# A minibinder against a bacterial peptidylprolyl isomerase

The starting design was an 82-residue minibinder set against a peptidylprolyl isomerase from a Gammaproteobacteria bacterium.

Target sequence: MNQPKTIGANKVITIQYSLTNTDGVVVREASGKAVIYLHGAGVLFPKLERELESHTIGDIVTARLLPEDAFGKRDVDLLHKVPLDELPPEDTIEAGSSITGSDEDGNEITFSVTAIEDGVASLDGNHPLAGQSLIFEVEIQAIRDATAEEIREGKISNQNY

Starting design: SSPIARVLKHMSSRTLERMLDVLDELIEELEELVEEEGSEEAKEALRRAEELRAEAGVALFQAPPAQYEPPDRPKFVWIRYR

The two are predicted to dock like this:
């Protein structure tokens, strides 16, 4: 367990990261909000996991992701206009509100209300960062071996005690 | 996915950040308790807190940035048509 370790399959990784768009605008700052994940379990974007592969504690990795590598291209099929009287009346709906809907397959989609005009709400189901190329600046803070249980379940648990 | 993961995905980035702050503080306290007592009860509490912390961190990674988020969770559900 005290061996020098690199990022790879069956490792649990602790990272901190910052996220900027290609205009240099900070979208999410590198605060003290670490992410702890099982490498190879589909938690991070595949390209980001590939860029982190083989790195060790203390490395700082810059990864550039196209929209298709990150939150996706903007999908016009997720843009809808819905009359307000077709929406549940329980809450006041205004620009900036969110609405959860389901597709025919039962998948949940969260929509942002981007505008309300003449009793019609404009809904956008895209991730706010869809269509953006992103730059991740990642610091590797810890690497440990995953336990057999973690590998079997595809999720982390703390077994160091 | 776990029940906790399903709940966390509906939380705002702001709520998740506050949750992570509290969890980090709790984990530090539990780590000290484990060092002092070493009881299985304390170790189990620490393990559960760390698991929740990891799930909240992943949820925050996947959540929209705070400046683009609506109130803490969707206010209502509707059936989407195609």
């Amino acid at each position: 367990m005290n061996q020098p370790k690199t990022i790879g399959a069956n490792k649990v990784i602790t990272i901190q990261y910052s996220l900027t768009n290609t205009d240099g605008v900070v979208v999410r700052e590198a605060s003290g909000k670490a992410v702890i994940y099982l490498h190879g379990a589909g938690v991070l974007f595949p390209k980001l996991e590939r860029e982190l592969e083989s790195h060790t504690i203390g490395d700082i990795v810059t990864a550039r992701l196209l929209p298709e590598d990150a939150f996706g291209k903007r999908d016009v099929d997720l843009l809808h206009k819905v009359p307000l009287d077709e929406l549940p009346p329980e809450d006041t709906i205004e620009a900036g509100s969110s609405i959860t809907g389901s597709d025919e397959d039962g998948n949940e989609i969260t929509f942002s209300v981007t505008a309300i005009e003449d009793g019609v709400a404009s809904l956008d189901g895209n991730h706010p960062l869809a269509g953006q190329s992103l730059i991740f600046e990642v610091e590797i803070q810890a690497i440990r071996d995953a336990t057999a249980e973690e590998i079997r379940e595809g999720k982390i648990s703390n077994q160091n005690y | 996915s776990s029940p906790i993961a399903r709940v966390l995905k509906h939380m705002s980035s702001r709520t998740l950040e506050r949750m992570l702050d509290v969890l980090d503080e709790l984990i530090e306290e539990l780590e000290e308790l484990v060092e002092e007592e070493g009881s299985e009860e304390a170790k189990e509490a620490l393990r559960r807190a760390e698991e929740l912390r990891a799930e909240a961190g992943v949820a925050l990674f996947q959540a929209p940035p705070a400046q683009y988020e609506p109130p803490d969770r969707p206010k209502f559900v509707w059936i989407r048509y195609r």

The structures were models, and every effect on binding was predicted from them rather than measured.

The binder's helix 3 lay along target I156, N158 and Y161, then placed F61 in a hydrophobic pocket of target Y17, V35, L44, F45, L48 and F136. In the following loop, binder P64, P65 and Y68 covered target V27, P128 and L129, while helix 2 met target K33. From here on, residues belong to the binder unless marked as the target's.

## The helices and the C-terminal region

The first design combined R47A and R80L, and was expected to leave affinity about unchanged. In helix 3, alanine still touched target N158. In the C-terminal strand, L80 gained packing against target H80, D103 and F111 and a backbone hydrogen bond with target S102. Despite these additions, the starting design remained the running best.

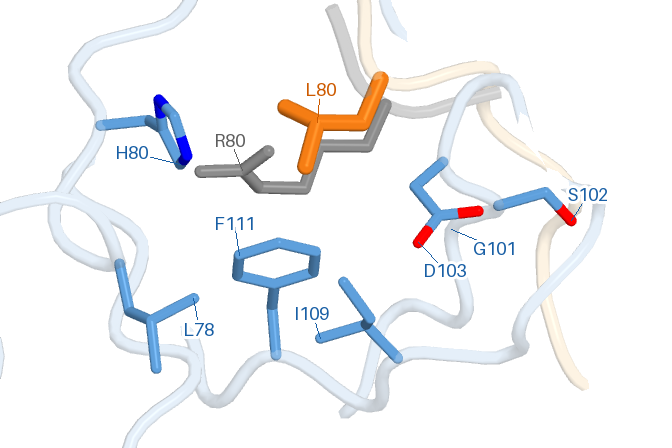
R80L near target H80, S102, D103 and F111, with the old side chain gray, the new one orange and target residues blue. The close-ups each come from a single predicted structure, whose polar contacts are dashed; the text goes by what most predictions agree on, which may be fewer bonds.

G57Y with Q62S, both in helix 3, was expected to reduce affinity sharply. No reliable binding pose emerged. G57 had sat close to target A34 and V35, where a tyrosine ring may not fit, although shortening Q62, near target V43, could also have contributed.

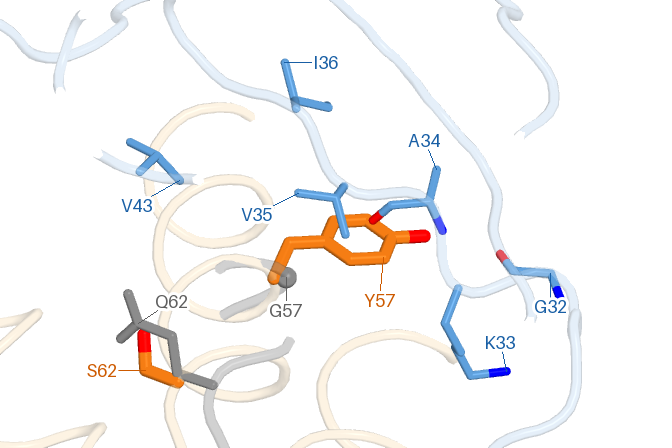
G57Y and Q62S overlaid on the earlier pose, near target A34, V35 and V43.

Pairing F61V with F76Y was expected to enhance affinity, and this design became the running best. Valine kept much of the pocket contact but no longer reached target F45 or L48. In the loop, Y76 only grazed target P88 and T100, and Q67 gained a hydrogen bond to the backbone of target V26. These contacts did not clearly explain the gain.

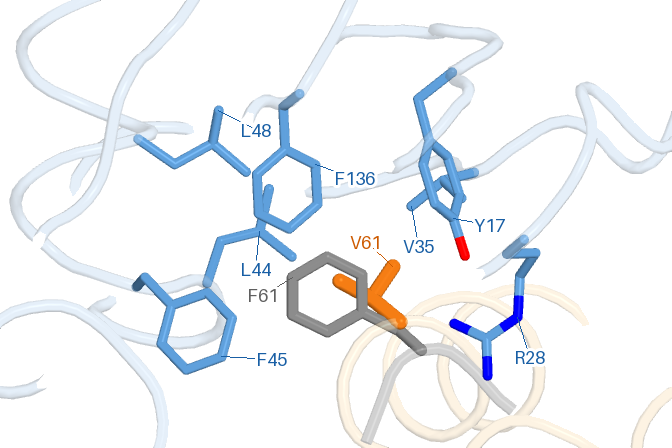
F61V among target Y17, V35, L44, F45, L48 and F136.

L20D with R80N was expected to reduce affinity. In helix 2, D20 traded packing on target K33 for a salt bridge, while N80 stayed at the fringe, near target S102. R53 lost its hydrogen bond to the backbone of target A34. An exposed ion pair may have been poor compensation, though either substitution could have been responsible.

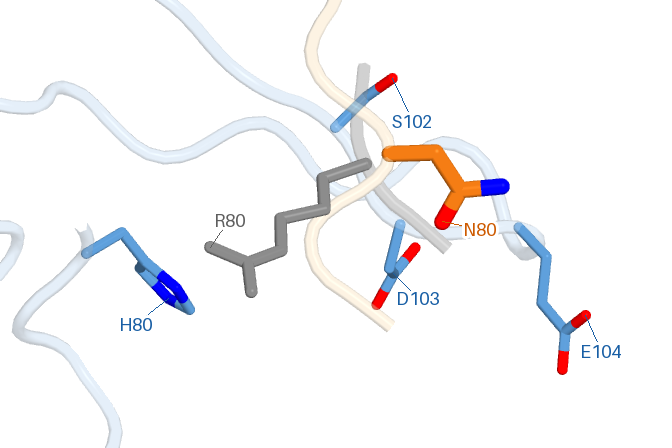
R80N beside target S102, D103 and E104.

For V77I, no real change in affinity was expected. The larger loop side chain packed against target P88 and I99, which valine had only brushed, and its backbone hydrogen-bonded with target T100. The closer fit brought no evident advantage, and V77 stayed.

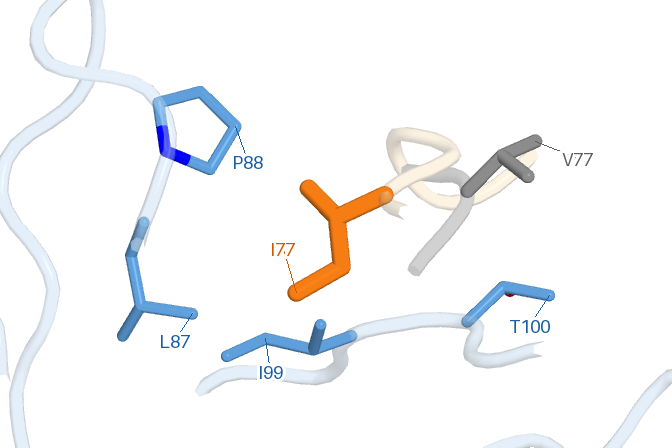
V77I near target P88, I99 and T100.

A reduction in affinity was expected from L20F with E50K. F20 rested on target K33 as leucine had, but K50 gave up glutamate's hydrogen bond and packing with target N158. That loss in helix 3 was a plausible cause, although it was never tested alone.

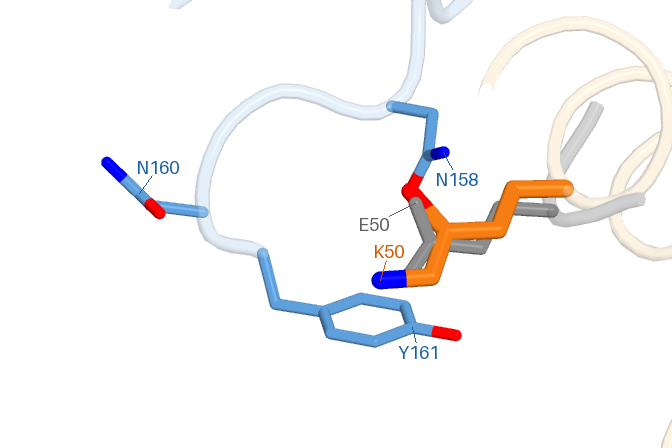
E50K beside target N158 and Y161.

## The long loop and the strand

R73H with Y81N was expected to have little effect on affinity. Neither residue at loop position 73 held a lasting contact, and both residues at strand position 81 only skimmed target S102. There seemed to be little to lose at either site, and the running best stood.

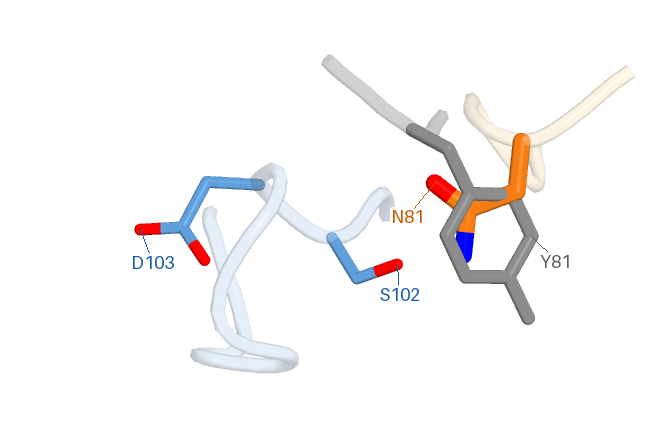
Y81N near target S102 and D103.

W78K was likewise expected to leave affinity much as it was. The strand's tryptophan had lightly touched target T100, G101 and S102. Lysine came near target T100 and E108 without forming a salt bridge, and was not kept.

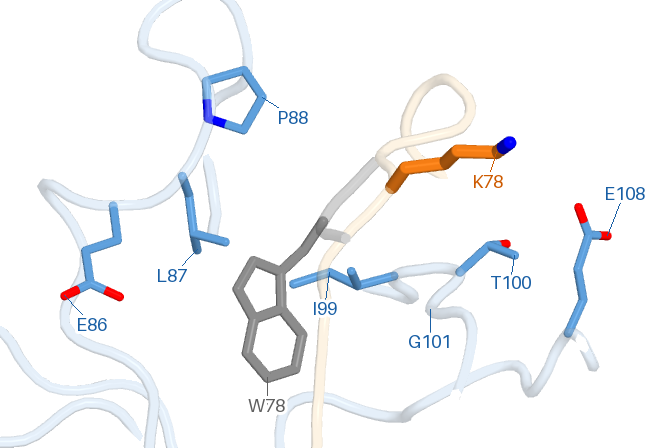
W78K near target T100, G101 and E108.

With Y68R, affinity was expected to fall steeply. The tyrosine had lain against target P128 and L129, and without it the binder had no dependable pose. This substitution came alone, which suggested that the nonpolar patch needed a ring or similar surface that a flexible, charged arginine could not supply.

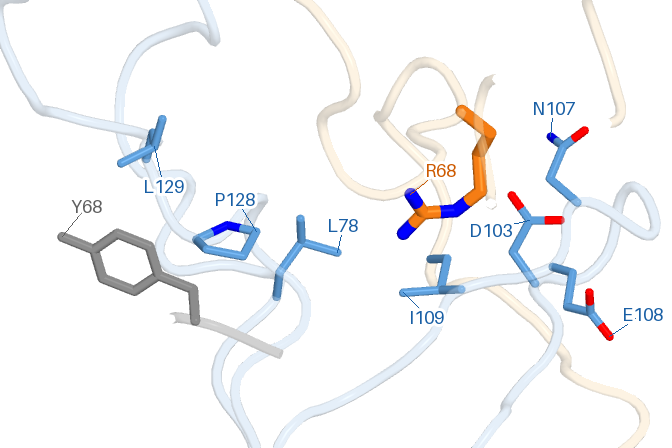
Y68R overlaid on the earlier pose, near target P128 and L129.

R47K with Q67V was expected to reduce affinity greatly. Again, no pose could be trusted. R47 had only brushed target S157, N158 and Q159, whereas Q67 had hydrogen-bonded to the backbone of target V26 and V27, which valine's side chain cannot do. Since alanine had been tolerated at 47, Q67V was the likelier cause.

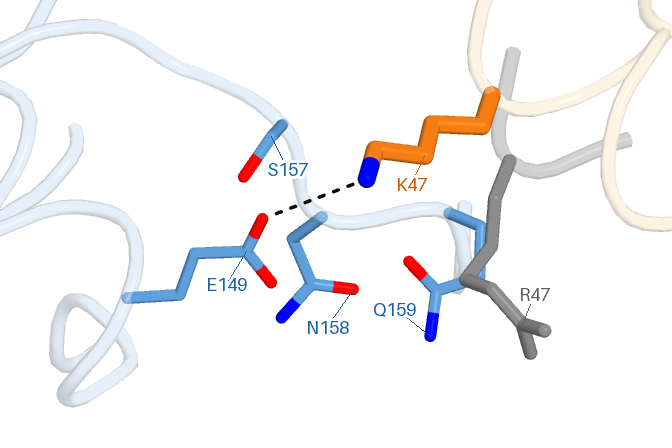
R47K near target S157, N158 and Q159.

## Around the hydrophobic pocket

Q62M was expected to enhance affinity, and it joined F61V and F76Y in the running best. Glutamine had packed on target F45 and hydrogen-bonded to the backbone of target V43. Methionine packed on both target L44 and F45, and made a backbone hydrogen bond to target H127. A flexible, nonpolar side chain apparently suited the pocket's greasy rim. Farther away, R80 gained contact with target E104.

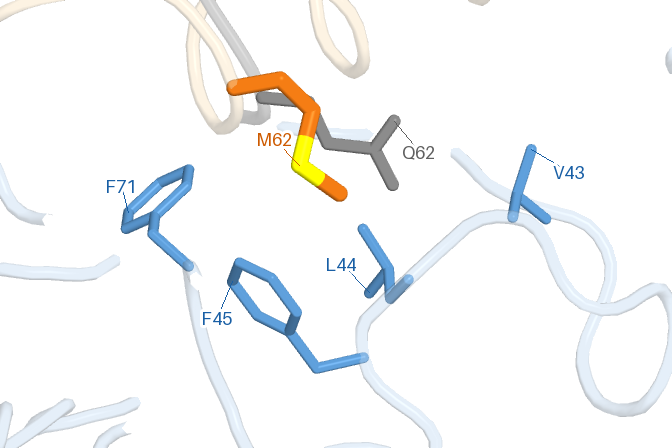
Q62M beside target V43, L44 and F45.

The design carrying V58T and P70V was expected to reduce affinity. In helix 3, threonine kept valine's contact with target L44 but lost target V43. In the loop, V70 packed on target S97 and S98, while R80 left target E104. A hydroxyl beside hydrophobic residues may have been costly, as may losing a proline's rigidity.

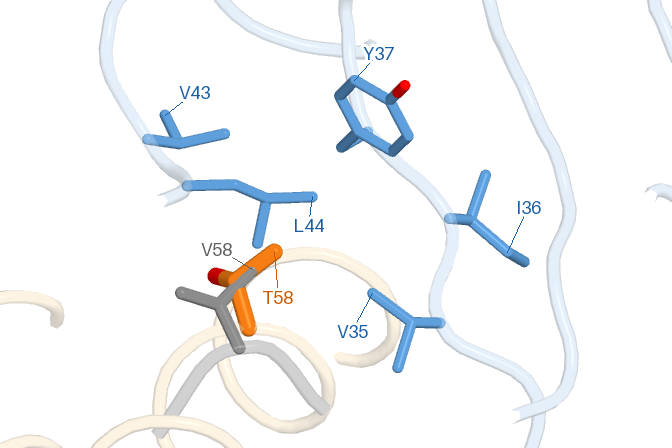
V58T near target V43 and L44.

Lower affinity was also expected for V58I with P64L. Isoleucine contacted target Y37 and V43 but lost target L44. L64 added target L129 to the proline's contact with target P128, and R80 again left target E104. Valine may have fitted position 58 best, but both designs that replaced it also removed a loop proline.

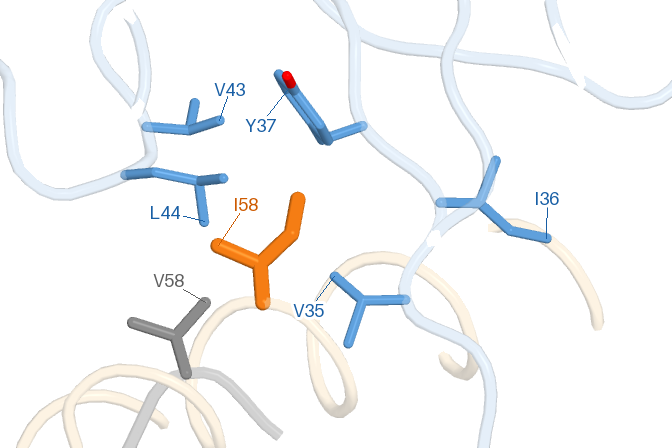
V58I among target Y37, V43 and L44.

V61R was expected to reduce affinity drastically. Valine had nestled against target Y17, V35 and F136, and the arginine design found no credible pose. Burying a charge among nonpolar side chains means stripping away its water with little in return, which probably explained the result.

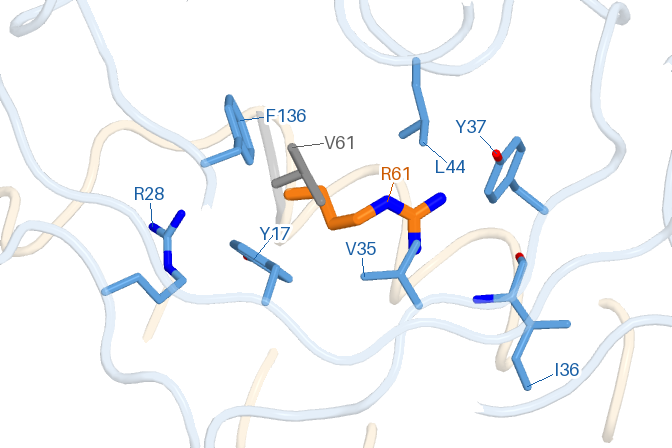
V61R overlaid on the earlier pose, among target Y17, V35 and F136.

P65L with Y81F brought a large expected reduction in affinity. P65 had packed on target V27 and L129, but leucine made no stable contact. Y81 by now lay against target H80 and F111; phenylalanine kept that packing but lost the backbone hydrogen bond with target S102. The proline's removal looked the more likely cause, though it was not isolated.

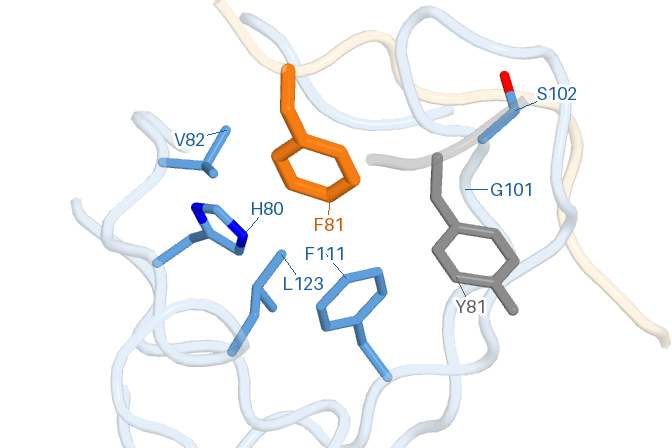
Y81F near target H80, S102 and F111, with the old binder overlaid on the new pose.

P65Y with K75N was expected to reduce affinity severely. Tyrosine also failed to hold the target, while loop position 75 remained marginal, near target S98. The pose shifted: A63 lost its backbone hydrogen bond to target R28, and P64 left target P128. Both replacements of P65 thus hinted that its ring shaped the loop as well as touching the target.

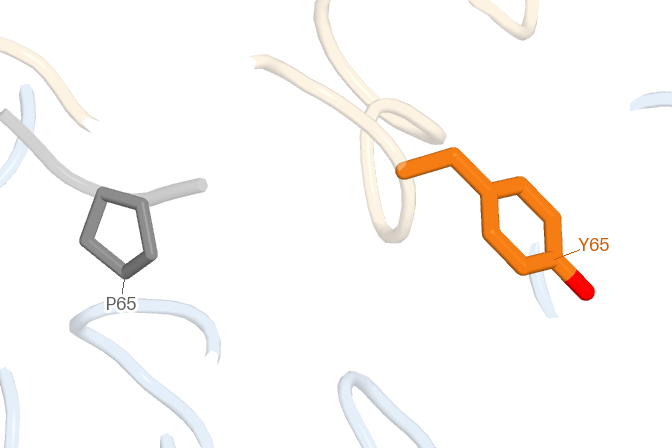
P65Y, with the old binder overlaid on the new pose and no target residue close enough to draw.

V61F with Y76R was expected to enhance affinity, giving a new running best. The restored phenylalanine reached target L44, F45 and L48 again and regained a backbone hydrogen bond to target R28, although M62 lost target L44. Y76, which by then packed on target E90, D91, I93 and I99, gave way to an arginine that formed a salt bridge with target E108. Either the fuller pocket or the charge pair could have helped, since positions 61 and 76 had changed together in both designs that improved them.

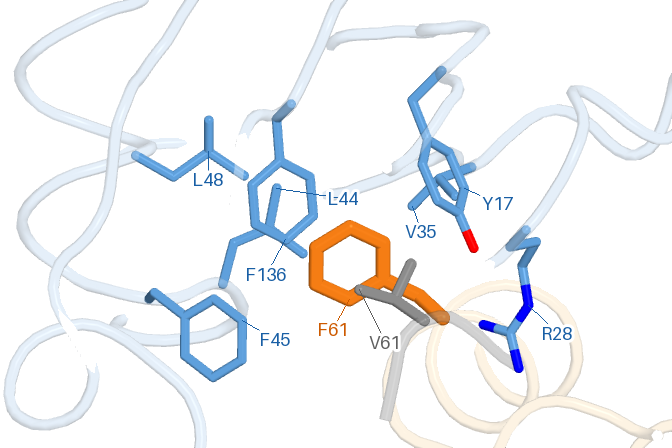
V61F among target Y17, V35, L44, F45, L48 and F136.

## What this target wants from a binder

That design was the best overall. It differed from the start only by Q62M and F76R, yet was expected to enhance affinity greatly, and its modelled interface was confident.

Final design: SSPIARVLKHMSSRTLERMLDVLDELIEELEELVEEEGSEEAKEALRRAEELRAEAGVALFMAPPAQYEPPDRPKRVWIRYR

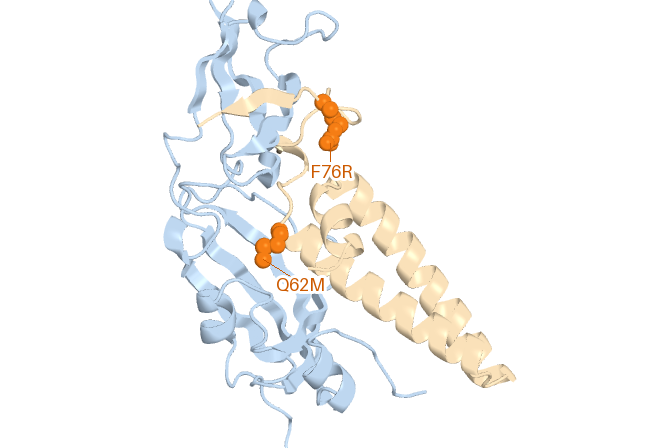
The final complex, with the target pale blue, the binder pale orange and side chains that differ from the start as orange spheres.

The predictions favored a hydrophobic anchor at position 61, in the pocket around target Y17, V35 and F136. Phenylalanine filled it most fully, valine also served, and arginine was strongly disfavored. On the rim, methionine at 62 was the only substitution expected to enhance affinity on its own.

In the loop, the predictions favored keeping Y68 against target P128 and L129. Paired substitutions pointed, less directly, to proline at 65 and to a hydrogen-bonding side chain such as glutamine at 67. On similarly indirect evidence, they favored leaving L20, E50, G57, V58, P64 and P70 alone. Arginine at 76, opposite target E108, belonged to the best combination.

Positions 47, 73, 77 and 78 tolerated change, and extra packing along the strand did not by itself improve predicted affinity. Above all, the predictions argued against putting a charge on the nonpolar patches or disturbing the loop that followed the anchor.